**Supplementary Note: Sequence changes in a three-helix minibinder modelled against a DUF4259 domain-containing protein**

The target is a DUF4259 domain-containing protein from unclassified Micromonospora.

Target sequence: MHVVGNWGERIFDDDDAANFSYQLDDLSEEDRSACLKSALEMVVSKGHRFDGRDGVYAVAAAALVARELEGGDDFKSVICGPSNPIPPPTRELIEIAERAVLVFLDERSSTDWWFGHDLDDRSFRSMLNQLRTVLSGGLSGNPAALW

Starting binder sequence, the first parent sequence: MSEIEKLKEELIENIYEFLLGLKAAEPANPEERDIKREGLPFFIRIVKKIRKGELTEEDKEKVKKELEILAKALKFKEEEYKKILELLEKV

Backbone model:
């Protein structure tokens, strides 16, 4: 009940997501952002034909971006996930994360890769819509980054 | 809530309290780091089995062994996991 119910813990309680967390923790702070970008770009570039591990890595990366934004507290974690923070996400990283989430929301995208998180399809889509909302908010609320 | 479901929930809560300590532990070398990294997902899988009613006697033996490995490597005192062992015998 305490920490188990939020999206941040649920996204990372998968073996592939745990491995991604360890990869991030083995990197320097600077390289963590590049790692997130690479994971997100894999899904964006493949479109709805991404494979399951691409999906696990990219949804984890999107959550790590979203937790740094206003409204993103549900994507924070204490137990599951990486121990080391990422730097504040750039606008570019937020844009790529949102594009990856839109790929997941595409009706043609498989959800078979999500079975390891023990969530039904409705719950998964609810989480994706919450992710999208947080990421979109981050893009519209940062005028200083453009000027 | 039934008596057994109440015990399962208490066990799960004690496991999460232990996992907070495990997450905070700072390994001194790569071997301790790998032991920590194996322990976290192991206990998450155990929690899932408890919730599904799929915990076996073999699983309980694995929990005892994993606690021993973690305690030795990361220097947990018995009191930090003793309640898990007590509740495990009851579920």
């Amino acid at each position: 009940m305490h920490v188990v119910g939020n999206w941040g813990e649920r996204i990372f309680d998968d073996d592939d997501a745990a491995n991604f967390s360890y990869q991030l923790d083995d990197l320097s702070e600077e390289d963590r952002s590049a790692c997130l970008k690479s994971a997100l770009e894999m899904v964006v570039s493949k479109g709805h034909r991404f494979d399951g591990r691409d999906g696990v890595y990219a949804v984890a990366a999107a959550a790590l971006v979203a937790r740094e934004l206003e409204g993103g507290d549900d994507f924070k974690s204490v137990i599951c996930g990486p121990s080391n923070p990422i730097p504040p996400p750039t606008r570019e990283l937020i844009e790529i994360a949102e594009r990856a989430v839109l790929v997941f929301l595409d009706e043609r995208s498989s959800t078979d890769w999500w079975f390891g998180h023990d969530l039904d399809d409705r719950s998964f889509r609810s989480m994706l819509n919450q992710l999208r909302t947080v990421l979109s908010g981050g893009l519209s609320g940062n005028p200083a980054a453009l000027w | 809530m039934s008596e057994i479901e109440k015990l399962k929930e208490e066990l799960i809560e004690n496991i999460y309290e232990f996992l907070l300590g495990l997450k905070a532990a700072e390994p001194a070398n790569p071997e301790e780091r790998d032991i920590k990294r194996e322990g976290l997902p192991f206990f998450i899988r155990i929690v899932k089995k408890i919730r599904k009613g799929e915990l076996t006697e073999e699983d309980k033996e694995k929990v005892k062994k994993e606690l021993e490995i973690l305690a030795k490597a990361l220097k947990f005192k018995e009191e930090e996991y003793k309640k898990i062992l007590e509740l495990l015998e009851k579920v």

Every structure and every binding outcome below is a computational prediction; none comes from an assay.

1. Once the Arg51 to Lys variant is considered, binding of the binder to the target is predicted to decrease relative to the parent sequence. Residue 51 lies in helix 2 of the binder. The arginine only grazes target Val4, whereas the lysine reaches target Asp118 and forms a salt bridge with it. The new contact looks favorable, so the contacts do not explain the loss. The parent sequence keeps Arg51.

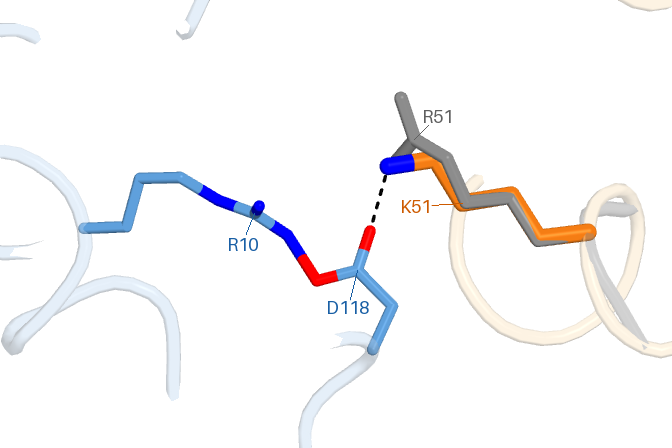
Close-up of Arg51 to Lys, the old binder laid onto the new pose, with target residues Arg10 and Asp118; the old side chain is gray, the new one orange and the target blue. These views use one predicted model apiece and draw its polar contacts as dashes; the text follows the consensus of the predictions, so the two can differ.

2. Note on Arg37 to Phe: predicted binding goes down, and by a large margin. In helix 2 of the parent sequence, Arg37 lies against target Tyr22, hydrogen-bonds to it through its own backbone, and forms a salt bridge with target Asp26. The phenylalanine variant gives no reliable pose, so its contacts cannot be read. A likely reason is that phenylalanine has no charge to offer Asp26. The change is not carried forward.

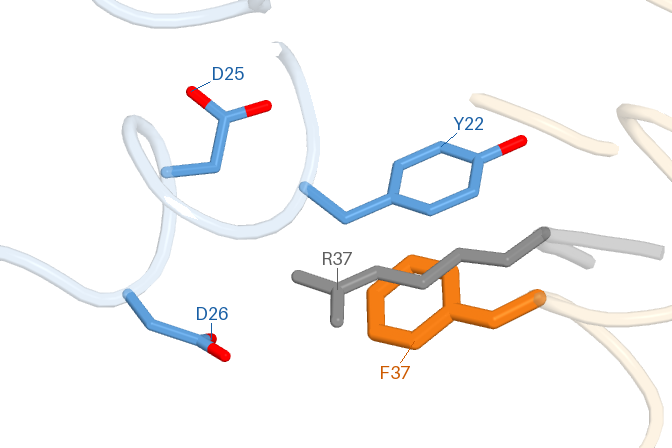
Close-up of Arg37 to Phe, with target residues Tyr22, Asp25 and Asp26.

3. So, the Arg45 to Leu variant versus the parent sequence: the variant is predicted to bind more weakly. Arg45, in helix 2, forms a salt bridge with target Asp15. Leucine at this position keeps no lasting contact with the target. The probable cause is the lost positive charge, since an uncharged side chain cannot pair with an aspartate. Arg45 stays in the parent sequence.

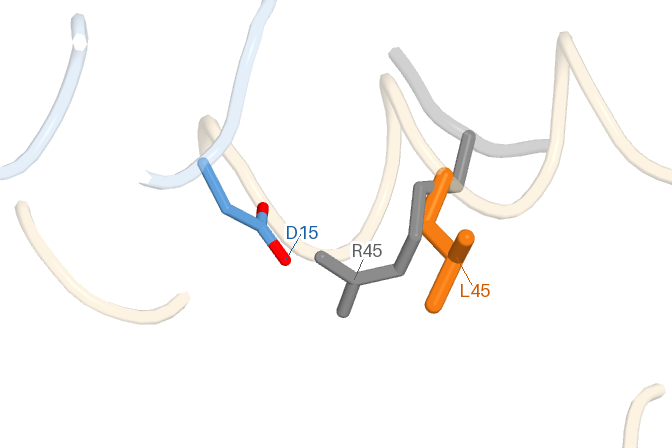
Close-up of Arg45 to Leu, with target residue Asp15.

4. Lys23 to Tyr yields a binder that, compared to the parent sequence, is predicted to grip the target far less firmly. Lys23 sits in helix 1, where its side chain hydrogen-bonds to the backbone of target Ile79 and Gly81 and also lies along Ile79. With tyrosine the model settles on no trustworthy pose. Tyrosine is bulkier and uncharged, and it may be unable to replace the lysine among these backbone groups. The parent sequence is unchanged.

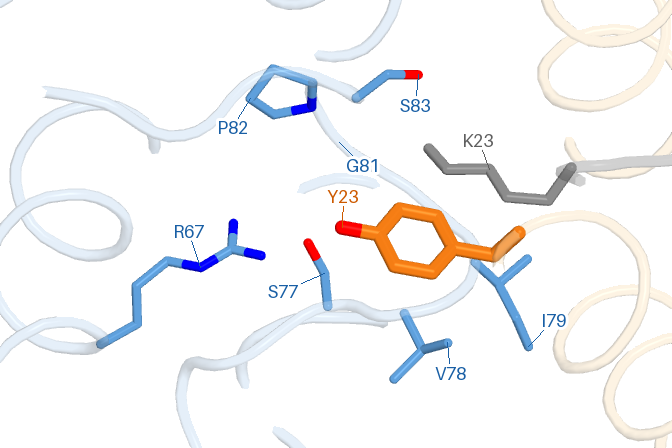
Close-up of Lys23 to Tyr, with target residues Arg67, Ser77, Val78, Ile79, Gly81, Pro82 and Ser83.

5. When Arg45 to Lys is introduced into the parent sequence, predicted binding to the target holds about steady. The helix 2 arginine forms a salt bridge with target Asp15, and the lysine forms the same one. This suggests that the positive charge matters more here than the exact shape of the group carrying it. With no clear gain, the parent sequence retains Arg45.

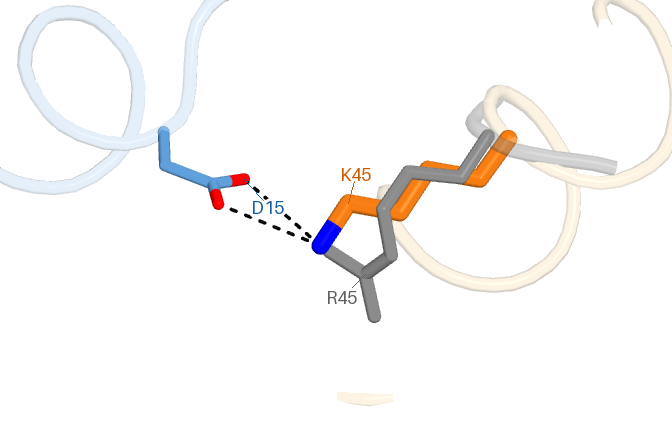
Close-up of Arg45 to Lys, with target residue Asp15.

6. Once the Glu13 to Ile variant is considered, binding is expected to decrease relative to the parent sequence. Neither the glutamate nor the isoleucine, in helix 1, holds a steady contact with the target. Elsewhere, binder Lys48 now touches target Asp13, while binder Arg51 comes close to target Arg10. The nearness of two positive charges may contribute to the loss, though the link to residue 13 is unclear. The change is dropped.

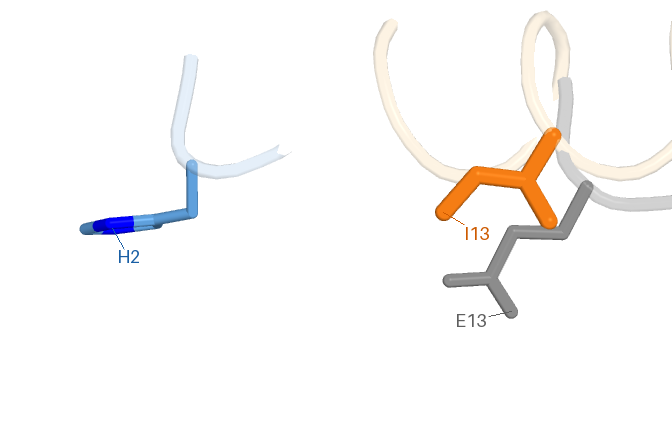
Close-up of Glu13 to Ile, with target residue His2.

7. Note on Glu9 to Thr with Lys23 to Glu: predicted binding goes down, again by a large margin. Both residues are in helix 1. Glu9 has no steady contact with the target, while Lys23 hydrogen-bonds to the backbone of target Ile79 and Gly81 and rests against Ile79. The variant has no dependable pose. Reversing the charge at residue 23 plausibly disrupts those interactions, but the two changes are not separated. Neither is kept.

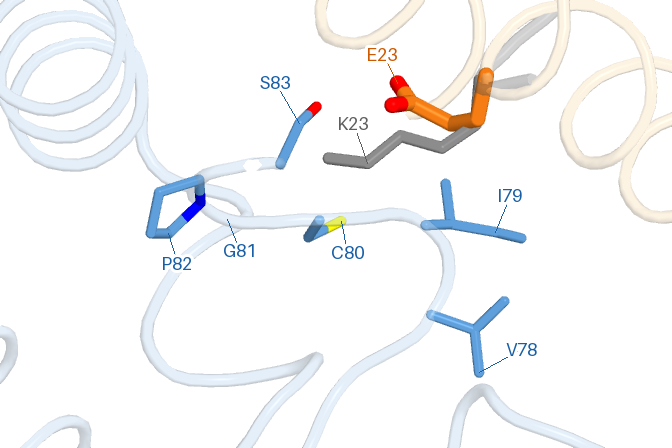
Close-up of Lys23 to Glu, the variant laid onto the earlier design's pose, with target residues Val78, Ile79, Cys80, Gly81, Pro82 and Ser83.

8. So, the variant with Pro41 to Lys and Leu74 to Gly versus the parent sequence: the variant is predicted to bind more tightly. Pro41, in helix 2, makes only marginal contact with target Asp15 and Tyr22. Lys41 lies against Asp15, Ala18 and Tyr22 and hydrogen-bonds to Asn19. Residue 74, in helix 3, has no steady target contact before or after. Binder Lys23 also gains a hydrogen bond to the backbone of target Val78. A long, positive side chain suits this polar, acidic patch, but the separate effects of the two changes remain unknown. The parent sequence now carries Lys41 and Gly74.

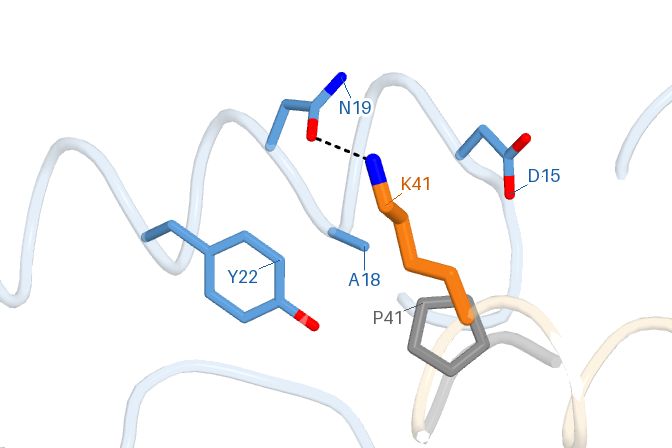
Close-up of Pro41 to Lys, with target residues Asp15, Ala18, Asn19 and Tyr22.

9. Arg37 to Val yields a binder that, compared to the parent sequence, is predicted to grip the target far less firmly. Arg37 still has its backbone hydrogen bond to target Tyr22, its contact with that ring and its salt bridge with target Asp26. Valine leaves the model without a reliable pose. As with phenylalanine, the missing positive charge is a plausible cause. Arg37 remains.

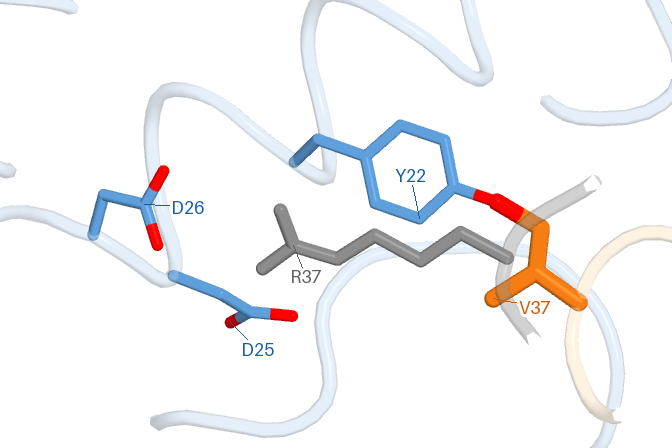
Close-up of Arg37 to Val, with target residues Tyr22, Asp25 and Asp26.

10. When Glu9 to Ala is introduced into the parent sequence, predicted binding to the target holds about steady. In this parent sequence Glu9, in helix 1, touches target His2 and hydrogen-bonds to it; alanine, short and nonpolar, has no steady contact. The lost interaction therefore seems to contribute little to the predicted binding. Glu9 is retained.

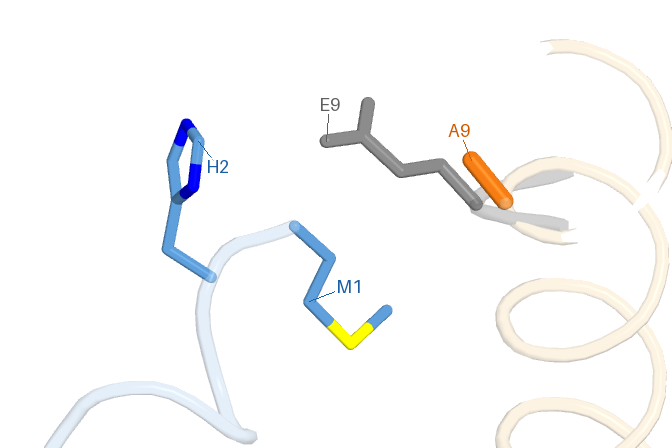
Close-up of Glu9 to Ala, with target residues Met1 and His2.

11. Once the Arg51 to Lys variant is considered in this newer parent sequence, binding is expected to increase. Here the helix 2 arginine sits near target Arg10, a pairing of like charges, and the lysine has no steady target contact. Relief of that repulsion may help. The same change weakens predicted binding in the starting sequence, so its effect depends on context, and the contacts do not fully explain the reversal. Lys51 joins the parent sequence.

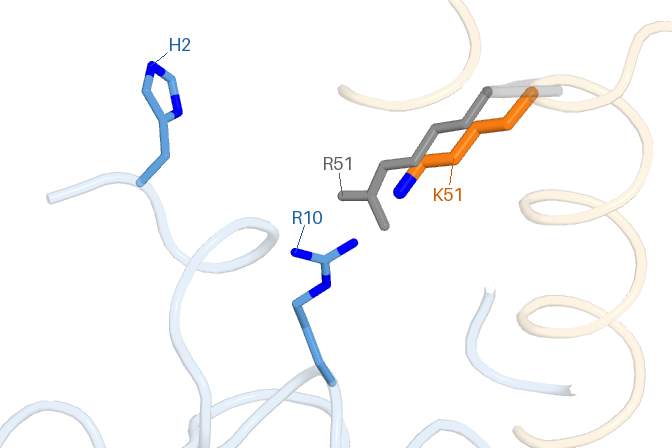
Close-up of Arg51 to Lys in the newer parent sequence, with target residues His2 and Arg10.

12. Note on Ala71 to Gly: predicted binding stays about where it is. Residue 71 is in helix 3, and neither alanine nor glycine has a steady contact with the target. Removing one small methyl group away from the interface would be expected to alter little there. Ala71 is kept.

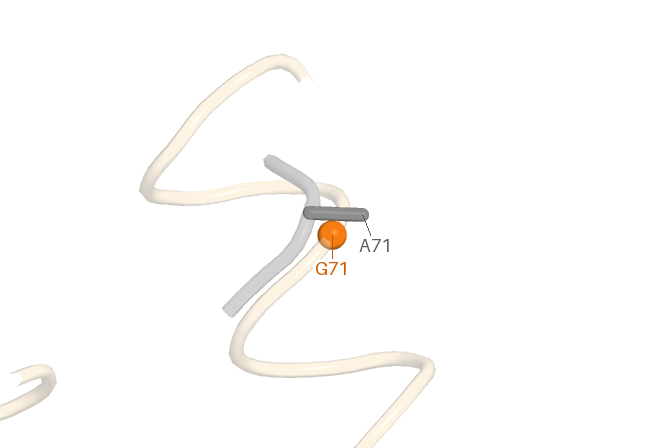
Close-up of Ala71 to Gly, where no target residue is close enough to be drawn.

13. So, the variant with Leu19 to Ala and Ile44 to Thr versus the parent sequence: the variant is predicted to bind far more weakly. Leu19, in helix 1, rests against target Ile79, and alanine still touches it. Ile44, in helix 2, contacts target Asp13 and Cys80; threonine keeps only Asp13. Both replacements are smaller than, or less greasy than, the originals, so lost hydrophobic contact is a likely factor. Which change costs more cannot be told. Both are rejected.

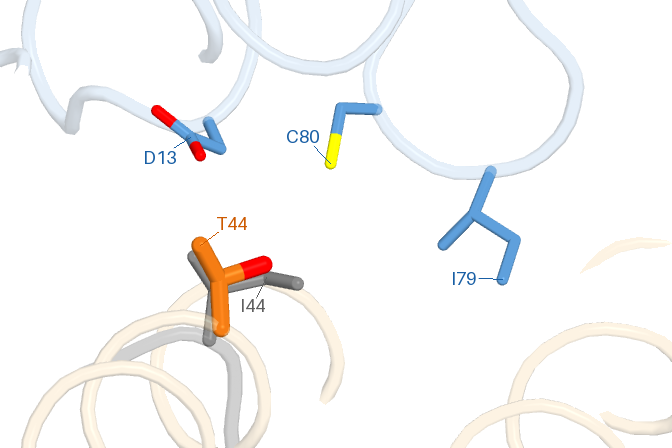
Close-up of Ile44 to Thr, with target residues Asp13, Ile79 and Cys80.

14. Lys41 to Ile yields a binder that, compared to the parent sequence, is predicted to grip the target far less firmly. Lys41 contacts target Asp15, Ala18 and Tyr22 and hydrogen-bonds to Asn19; isoleucine keeps only Tyr22. Other contacts shift too: binder Arg33 loses its salt bridge with target Asp26, and Lys48 its hydrogen bond to the backbone of Asp13. Isoleucine can neither carry charge nor hydrogen-bond through its side chain, which probably suits this polar patch poorly. Lys41 stays.

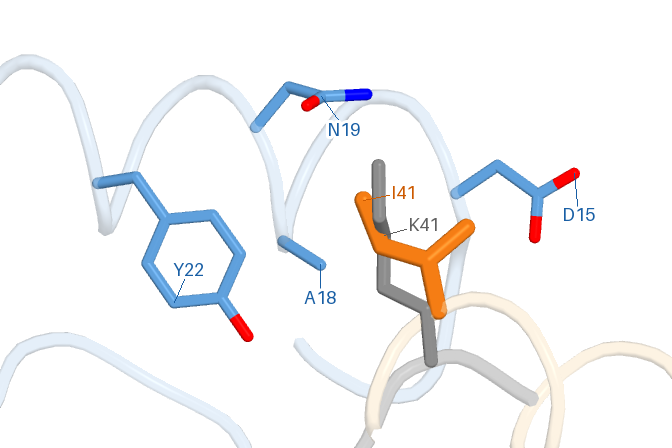
Close-up of Lys41 to Ile, with target residues Asp15, Ala18, Asn19 and Tyr22.

15. When Tyr16 to Phe and Lys23 to Pro are introduced together into the parent sequence, predicted binding to the target declines sharply. Both residues are in helix 1. Tyr16 lies against target Ile79, as does Lys23, which also hydrogen-bonds to the backbone of Val78, Ile79 and Gly81. The variant has no credible pose. Proline lacks the lysine's charged chain and tends to disrupt helices, a plausible cause, although the pair is not separated. Neither change is carried forward.

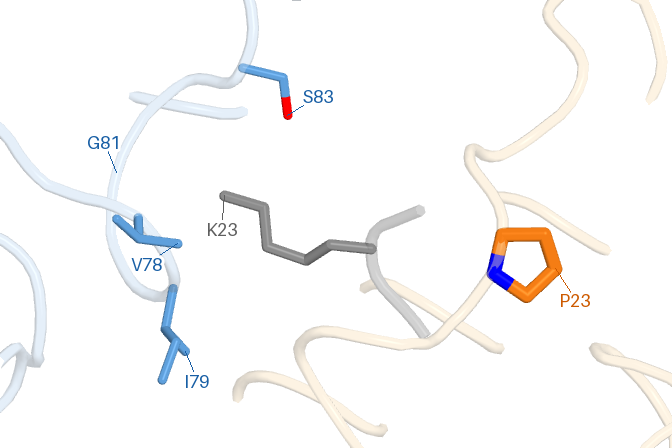
Close-up of Lys23 to Pro, the variant laid onto the earlier design's pose, with target residues Val78, Ile79, Gly81 and Ser83.

16. Once the Phe43 to Leu variant is considered, binding is expected to increase relative to the parent sequence. Residue 43 is in helix 2, but neither the phenylalanine nor the smaller leucine has a steady contact with the target. The contacts therefore give no reason for the gain. Leu43 enters the parent sequence.

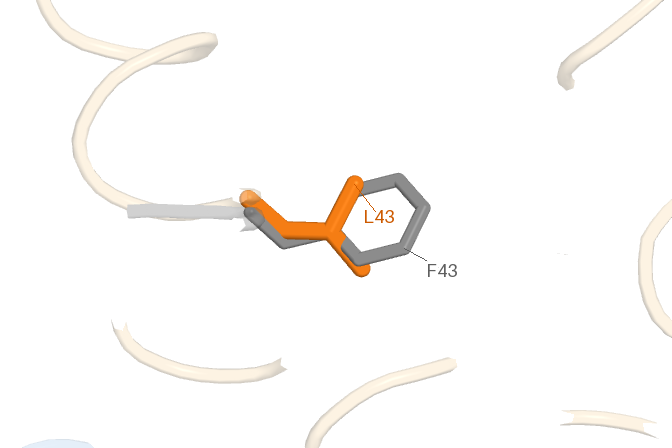
Close-up of Phe43 to Leu, where no target residue is close enough to be drawn.

17. Note on Leu40 to Met: predicted binding stays about level. In helix 2, leucine and methionine alike only brush target Tyr22 and Ile79. Binder Glu13 loses a hydrogen bond to target His2, apparently at little cost. The similar size and nonpolar character of the two side chains fit the unchanged outcome. Leu40 is retained.

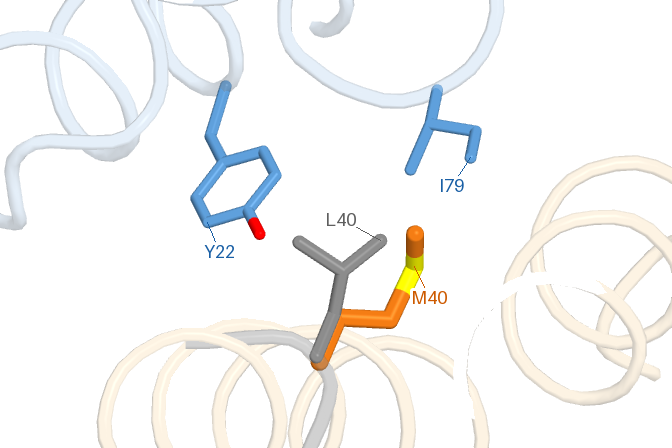
Close-up of Leu40 to Met, with target residues Tyr22 and Ile79.

The best design overall is thus the Phe43 to Leu variant, which combines Lys41, Leu43, Lys51 and Gly74 and is predicted to bind far better than the starting sequence.

Final binder sequence: MSEIEKLKEELIENIYEFLLGLKAAEPANPEERDIKREGLKFLIRIVKKIKKGELTEEDKEKVKKELEILAKAGKFKEEEYKKILELLEKV

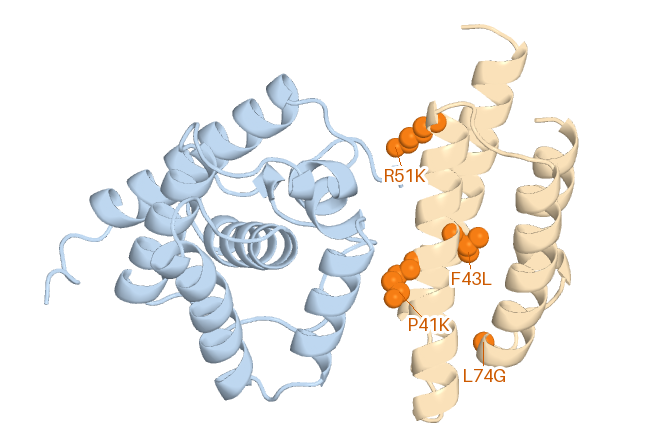
The whole final complex, with the target pale blue, the binder pale orange and the side chains that differ from the start shown as orange spheres.

The predictions favor a binder that meets this target's acidic helices with positive side chains and its Val78 to Gly81 loop with a lysine set among greasy neighbors. At position 37, arginine is favored over phenylalanine and valine. Position 45 needs a positive charge, from arginine or lysine, to face Asp15. At position 41, lysine is strongly favored over isoleucine; its advantage over proline is less certain, because that change comes together with one at residue 74. Lys23 appears central to the loop contact: tyrosine alone is costly, and glutamate and proline also fail, though each alongside a second change. Leu19 and Ile44 seem best left large and hydrophobic, but they are trimmed only together. Arg33 and Lys48 make similar charged contacts in the final model and are never varied here.

What to avoid, on these predictions, is an uncharged side chain where an aspartate waits, or a changed residue at position 23. Contact counts alone are a poor guide: Glu9 can lose its contact with His2 at little cost, Phe43 to Leu helps without touching the target, and Arg51 to Lys changes from unfavorable to favorable with its surroundings.